Researcher: The target is a lipoate–protein ligase from an unclassified Treponema, possibly just one domain of it: MKVSSVTKPPGCKLIRVDAEIVDSVLVSLSVRGDFFAIPEEGFDRMEARFAGTRVEDLARRFDELAAEEGVEPYGITGEGLAFAVGAAIDGTRI

The starting nanobody, numbered sequentially, is: QVQLVESGGGLVQAEGSLRLSCLVSGDISRFLLLGWYRQAPGKQREFVARILFDGSIKYADSVRGRFTISKDNSKKTLYLQMGSLQPEDTAVYYCRLILESNYWGQGTQVTVSS

Predicted complex (target, then binder):
Amino acid sequence: MKVSSVTKPPGCKLIRVDAEIVDSVLVSLSVRGDFFAIPEEGFDRMEARFAGTRVEDLARRFDELAAEEGVEPYGITGEGLAFAVGAAIDGTRI
Amino acid sequence: QVQLVESGGGLVQAEGSLRLSCLVSGDISRFLLLGWYRQAPGKQREFVARILFDGSIKYADSVRGRFTISKDNSKKTLYLQMGSLQPEDTAVYYCRLILESNYWGQGTQVTVSS
């Protein structure tokens, strides 16, 4: 399923997510917003590497990828990203 | 394919209680969303309560303090404990599972008489 949200998670800047989820696994995740991540190229690599992540592991996976890619995020956290994906799932049409 | 079967509905007097059950044909320790929704005659289906993948629980304002959502993984069952029932709670109650797709049960009727 494809889901999206625009939200300001606790302790974060505005975060826009677009996710495709199959069997509770992220096929893709696009993350945009008013946050910064240094270096930007490292964040682009992180973004691509969310594919294959189980949604319930997203917060932990963000922290792992940031460490592996040498990325310092400002205004976004792993918990904030999970909150944004949770808001996208909440927003599915009933 | 997953199937959801609601039970526990019926006729109850105002201020009464009911417990709804939703039996799931698969494991419920992994899910994106498990929830309860309701549809009164002539109205759109509306949110009642849900559990997200992170374990967080949300209630509609109209039921907060009166209804409790829970689950039992070993019994593969989602519950809705409904207390202090009022005539405006009269509806068909549906359980929902979001996993690889969006699953709905057939619904169970709850009728609250004054």

Modeller: All structures and changes in binding here are computed, and none is measured.

Researcher: What comes of changing the binder's R to H at position 30, in CDR1, and E to D at position 100, in CDR3?

Modeller: The pair is predicted to be beneficial and becomes the baseline. R30 lay against the target's R54, two positive charges together. H30 keeps that packing and hydrogen-bonds to the target's E56, plausibly easing the repulsion. D100, like E100, sits beside the negative target residue D23. Neither substitution is tested alone.

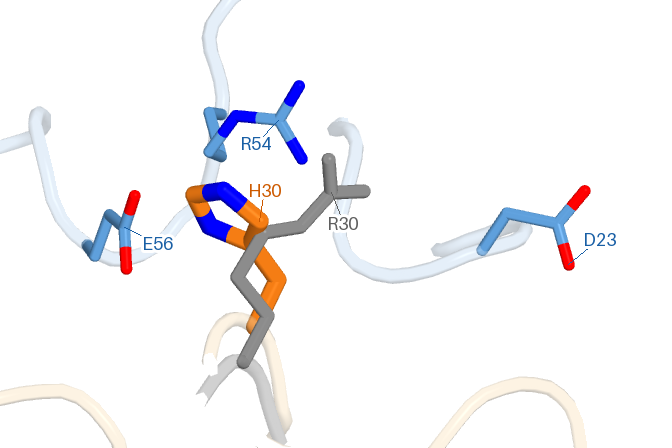
R to H at position 30 near target D23, R54 and E56, with the old side chain gray, the new one orange and target residues blue. Each close-up shows one of several predicted models, with close polar atoms joined by dashes; the text counts only contacts that most of the models share.

Researcher: How about L to K at position 33 with I to H at position 98?

Modeller: That is a large predicted loss, with no reliable bound arrangement. In CDR1, L33 rested on the target's I89, while I98 in CDR3 touched its M1 and T92. Charged or polar replacements probably suit these largely nonpolar contacts poorly.

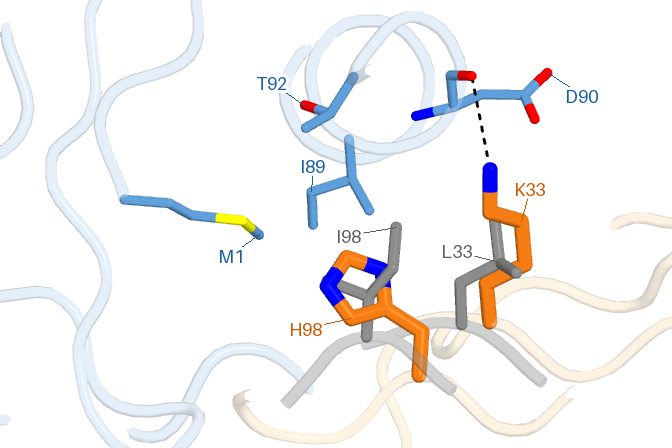
L to K at position 33 and I to H at position 98, with target M1, I89, D90 and T92.

Researcher: And H to S at position 30, L to D at position 99 and N to D at position 102?

Modeller: This design underperforms in silico. S30 hydrogen-bonds to the target's R54 but loses E56. In CDR3, D99 trades packing on target D23 for a hydrogen bond to S24, and D102 only grazes R93. Another negative charge near D23 may be unwelcome.

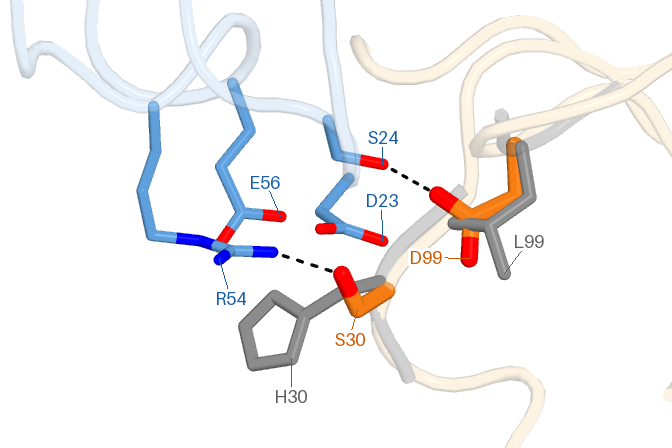
H to S at position 30 and L to D at position 99, with target D23, S24, R54 and E56.

Researcher: What does H to S at position 30 do alone?

Modeller: It is predicted to be deleterious. Serine hydrogen-bonds to the target's S24, giving up histidine's contacts with R54 and E56, which seem worth more in this setting. H30 stays.

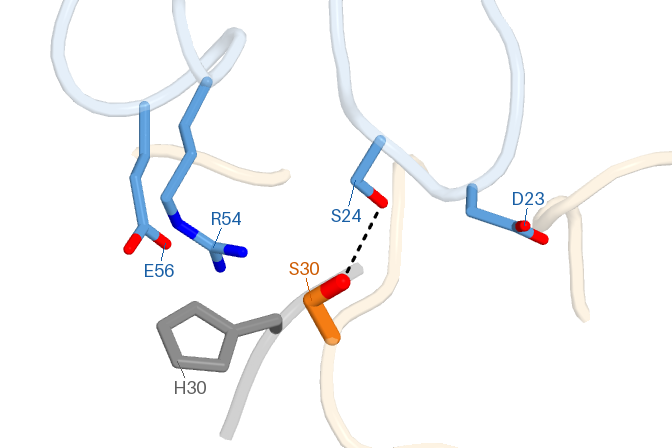
H to S at position 30, with target D23, S24, R54 and E56.

Researcher: Take F to Y at position 53 with L to V at position 99.

Modeller: Together they are predicted to be very harmful. F53, in CDR2, nestles against the target's helical V55, A82, V85, G86 and I89. Tyrosine keeps V55 and I89 and touches E56, but leaves the rest, perhaps because its hydroxyl fits poorly. The shorter V99 also loses most of its contact with target D23.

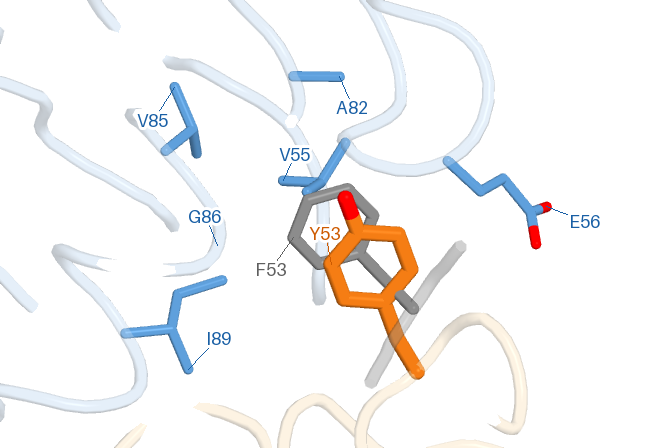
F to Y at position 53, with target V55, E56, A82, V85, G86 and I89.

Researcher: What about L to F at position 33, L to F at position 99 and D to S at position 100?

Modeller: The combination is predicted to be neutral, so the baseline stands. F33 still meets the target's I89. F99 keeps D23 and adds packing and a backbone hydrogen bond with S24, while S100 touches D23 without the like charge. The contacts don't explain why no gain follows.

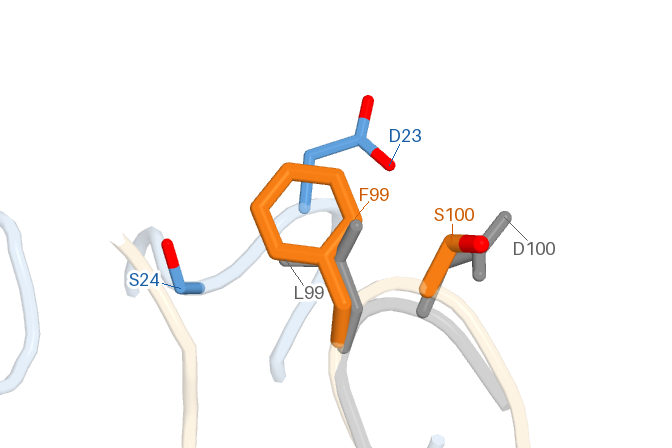
L to F at position 99 and D to S at position 100, beside target D23 and S24.

Researcher: Suppose we combine L to M at position 52, D to Y at position 100 and N to P at position 102.

Modeller: The design underperforms badly in silico, and its placement is uncertain. L52, in CDR2, lay on the target's G86 and I89, D100 adjoined D23, and N102 brushed T92 and R93. Tyrosine might crowd the interface or proline distort CDR3, but the cause is unresolved.

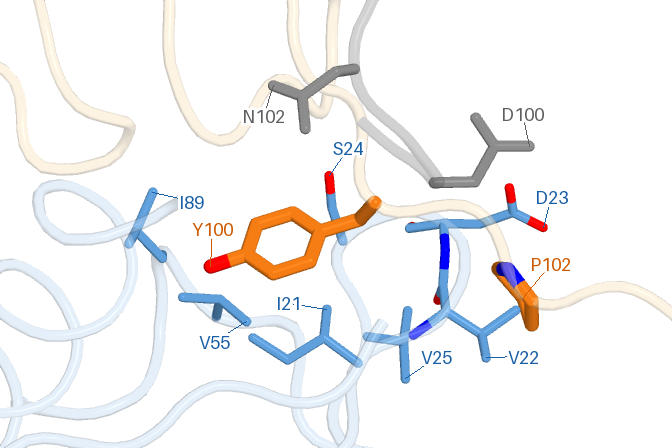
D to Y at position 100 and N to P at position 102, overlaid on the baseline pose near target residues including I21, D23 and S24.

Researcher: How does H to W at position 30 fare with N to T at position 102?

Modeller: A large loss is predicted, without a trustworthy complex. N102 made little contact, so I suspect bulky tryptophan cannot fit where histidine met the target's R54 and E56, though threonine could contribute.

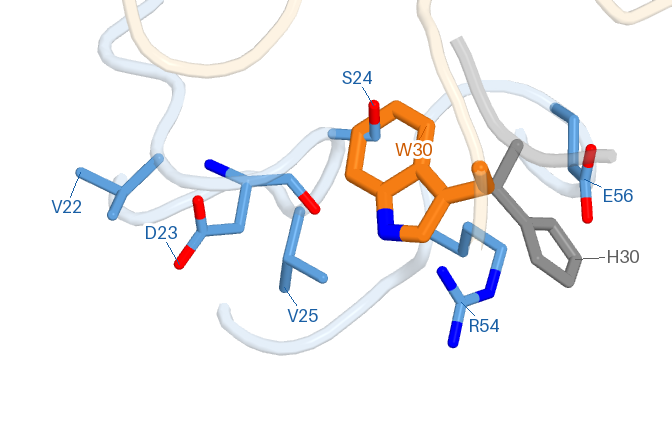
H to W at position 30, overlaid on the baseline pose near target D23, S24, R54 and E56.

Researcher: And H to S at position 30, L to R at position 99 and N to D at position 102?

Modeller: This outperforms the baseline in silico, and all three substitutions carry forward. S30 now hydrogen-bonds to both R54 and E56 on the target. R99 forms a backbone hydrogen bond with S24 where leucine packed on D23, and D102 has no lasting contact. The earlier design with D99 differs only at that position, so arginine is favored over aspartate. Its positive charge may suit nearby D23, although no salt bridge appears.

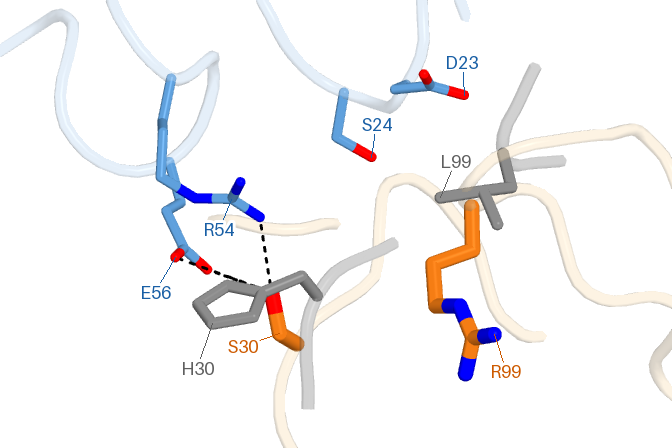
H to S at position 30 and L to R at position 99, with target D23, S24, R54 and E56.

Researcher: What happens with L to V at position 32, F to E at position 53 and D to E at position 100?

Modeller: They are predicted to be strongly deleterious, leaving no dependable binding mode. L32, in CDR1, touched the target's S24, V55 and I89, sharing the last two with F53. Valine shortens that reach, and glutamate brings charge to a greasy patch near target E56. E100 seems less suspect, since the starting nanobody carries it.

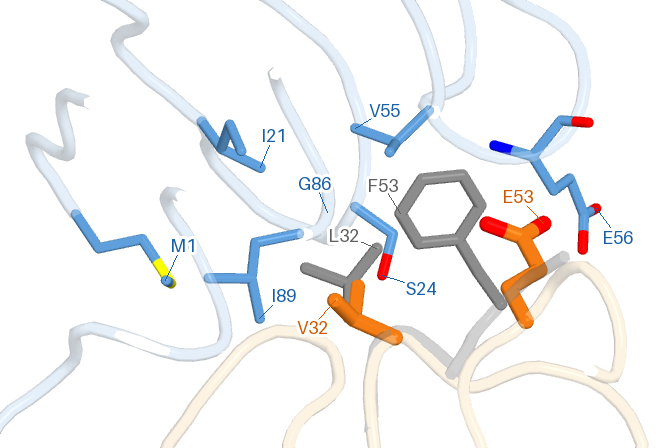
L to V at position 32 and F to E at position 53, overlaid on the baseline pose near target S24, V55, E56, G86 and I89.

Researcher: Consider S to N at position 30, L to V at position 32 and F to Y at position 53.

Modeller: The predicted loss is large. N30 bonds to the target's R54 but not E56, V32 retains only I89, and Y53 leaves A82 and G86. The binder's R99 also loses its bond to S24. Thinner hydrophobic packing is a plausible cause.

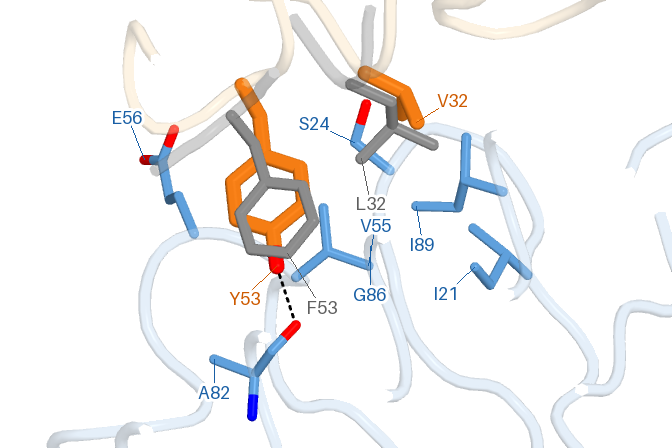
F to Y at position 53 and L to V at position 32, with target S24, V55, E56, A82, G86 and I89.

Researcher: What of L to V at position 32, L to Q at position 52 and R to S at position 96?

Modeller: This set is predicted to be very harmful, and no convincing complex emerges. Besides shortening L32, it puts a polar amide where L52 covered the target's G86. It also removes the CDR3 arginine that hydrogen-bonded to target T92 and the R93 backbone. Any of these could matter.

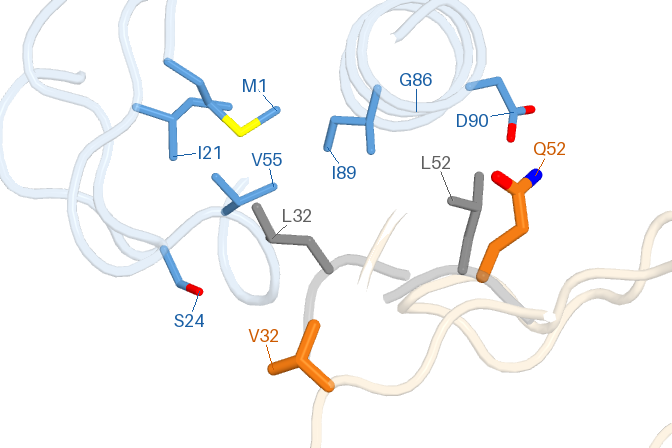
L to V at position 32 and L to Q at position 52, overlaid on the baseline pose near target V55, G86, I89 and D90.

Researcher: And D to G at position 100?

Modeller: That is a predicted gain, and G100 joins the baseline. Aspartate pressed against the target's like-charged D23, whereas glycine makes a backbone-to-backbone hydrogen bond with M1. The binder's L52 also picks up I89. Relieving repulsion probably helps, but S100 brought no gain in its combination, so glycine's flexibility may matter too.

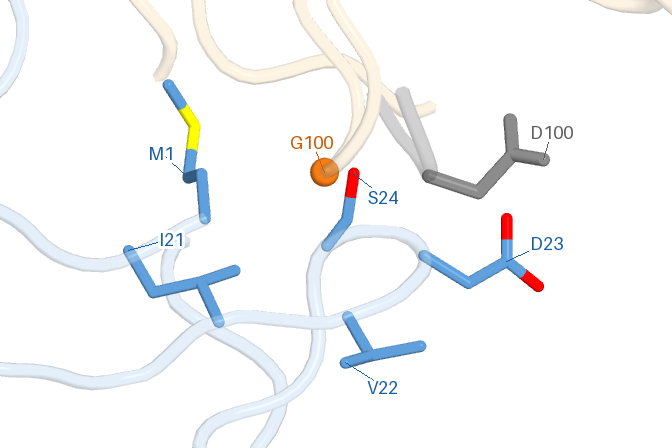
D to G at position 100, with the earlier binder overlaid on the variant's pose near target M1, D23 and S24.

Researcher: What does R to L at position 50 do?

Modeller: It is predicted to be strongly deleterious, with no credible docked structure. R50, in CDR2, formed a salt bridge with the target's D90, which leucine cannot make. As this is the only substitution, that charge pair looks like an anchor.

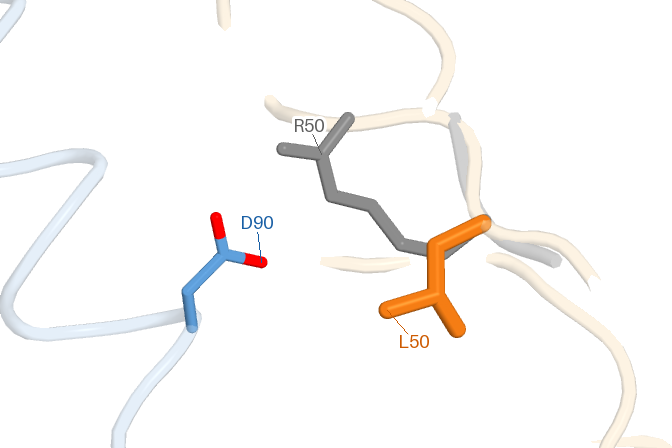
R to L at position 50, overlaid on the baseline pose beside target D90.

Researcher: How about S to K at position 30, R to S at position 99 and D to G at position 102?

Modeller: This underperforms severely in silico, and the bound position is unclear. In the current baseline, S30 and D102 make only glancing contacts, while R99 packs on the target's D23 and hydrogen-bonds with S24. Losing arginine may unsettle that loop, and K30 could revive the repulsion with target R54.

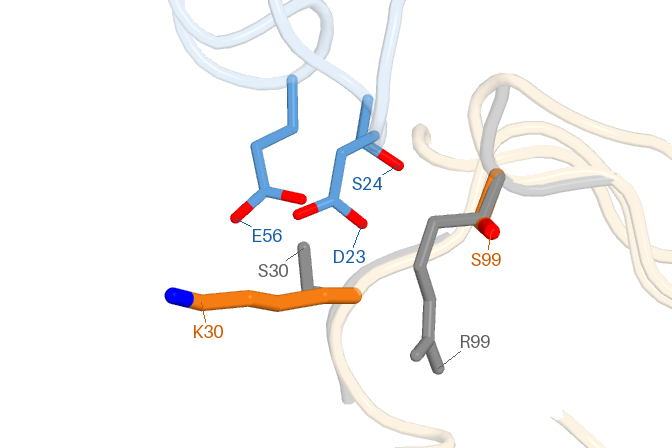
R to S at position 99 and S to K at position 30, overlaid on the baseline pose near target D23, S24 and E56.

Researcher: And F to Y at position 53 with G to V at position 100?

Modeller: The pair gives a large predicted loss. Y53 hydrogen-bonds to the backbone of target A82 but again loses G86. V100 gives up the bond to M1 and only skims D23, while the binder's R99 loses its bonds to S24. Branched valine may not allow glycine's loop shape.

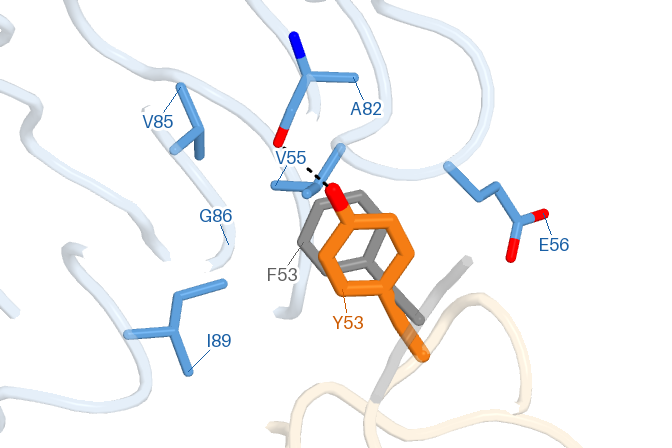
F to Y at position 53, with target V55, E56, A82, V85, G86 and I89.

Researcher: Which design is best overall?

Modeller: The one carrying S30, R99, G100 and D102, which far outperforms the start in silico and has a confidently predicted interface: QVQLVESGGGLVQAEGSLRLSCLVSGDISSFLLLGWYRQAPGKQREFVARILFDGSIKYADSVRGRFTISKDNSKKTLYLQMGSLQPEDTAVYYCRLIRGSDYWGQGTQVTVSS

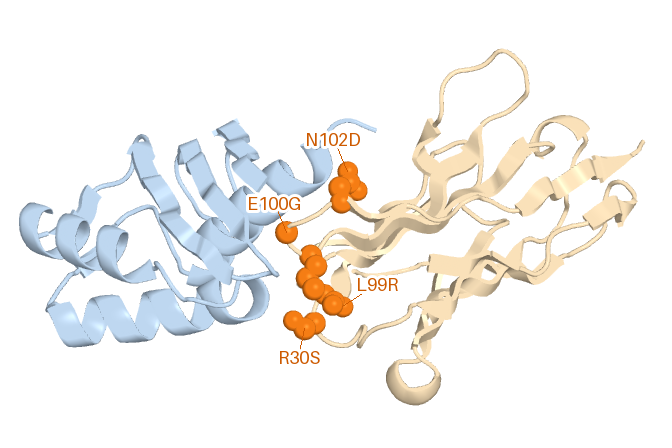
The final complex, with the target pale blue, the binder pale orange and side chains that differ from the start as orange spheres.

Researcher: So what does this target want from a binder?

Modeller: The predictions favor hydrophobic side chains over the target's V55, A82, G86 and I89, supplied by the binder's L32, L33, L52 and F53. Every design with V32 or Y53 fares much worse, though neither is tested alone. The clearest single requirement is R50, paired with target D90. The best design also keeps R96 bonded to the target's T92 and R93, I98 on M1, and framework Y37 and W104 on I94.

Near the target's M1, D23 and S24, the predictions favor R99 and G100, with their backbone hydrogen bonds, and disfavor acidic side chains at those positions. Position 30 depends on context: histidine or serine can serve, while designs with a bulky or positively charged residue there fare less well.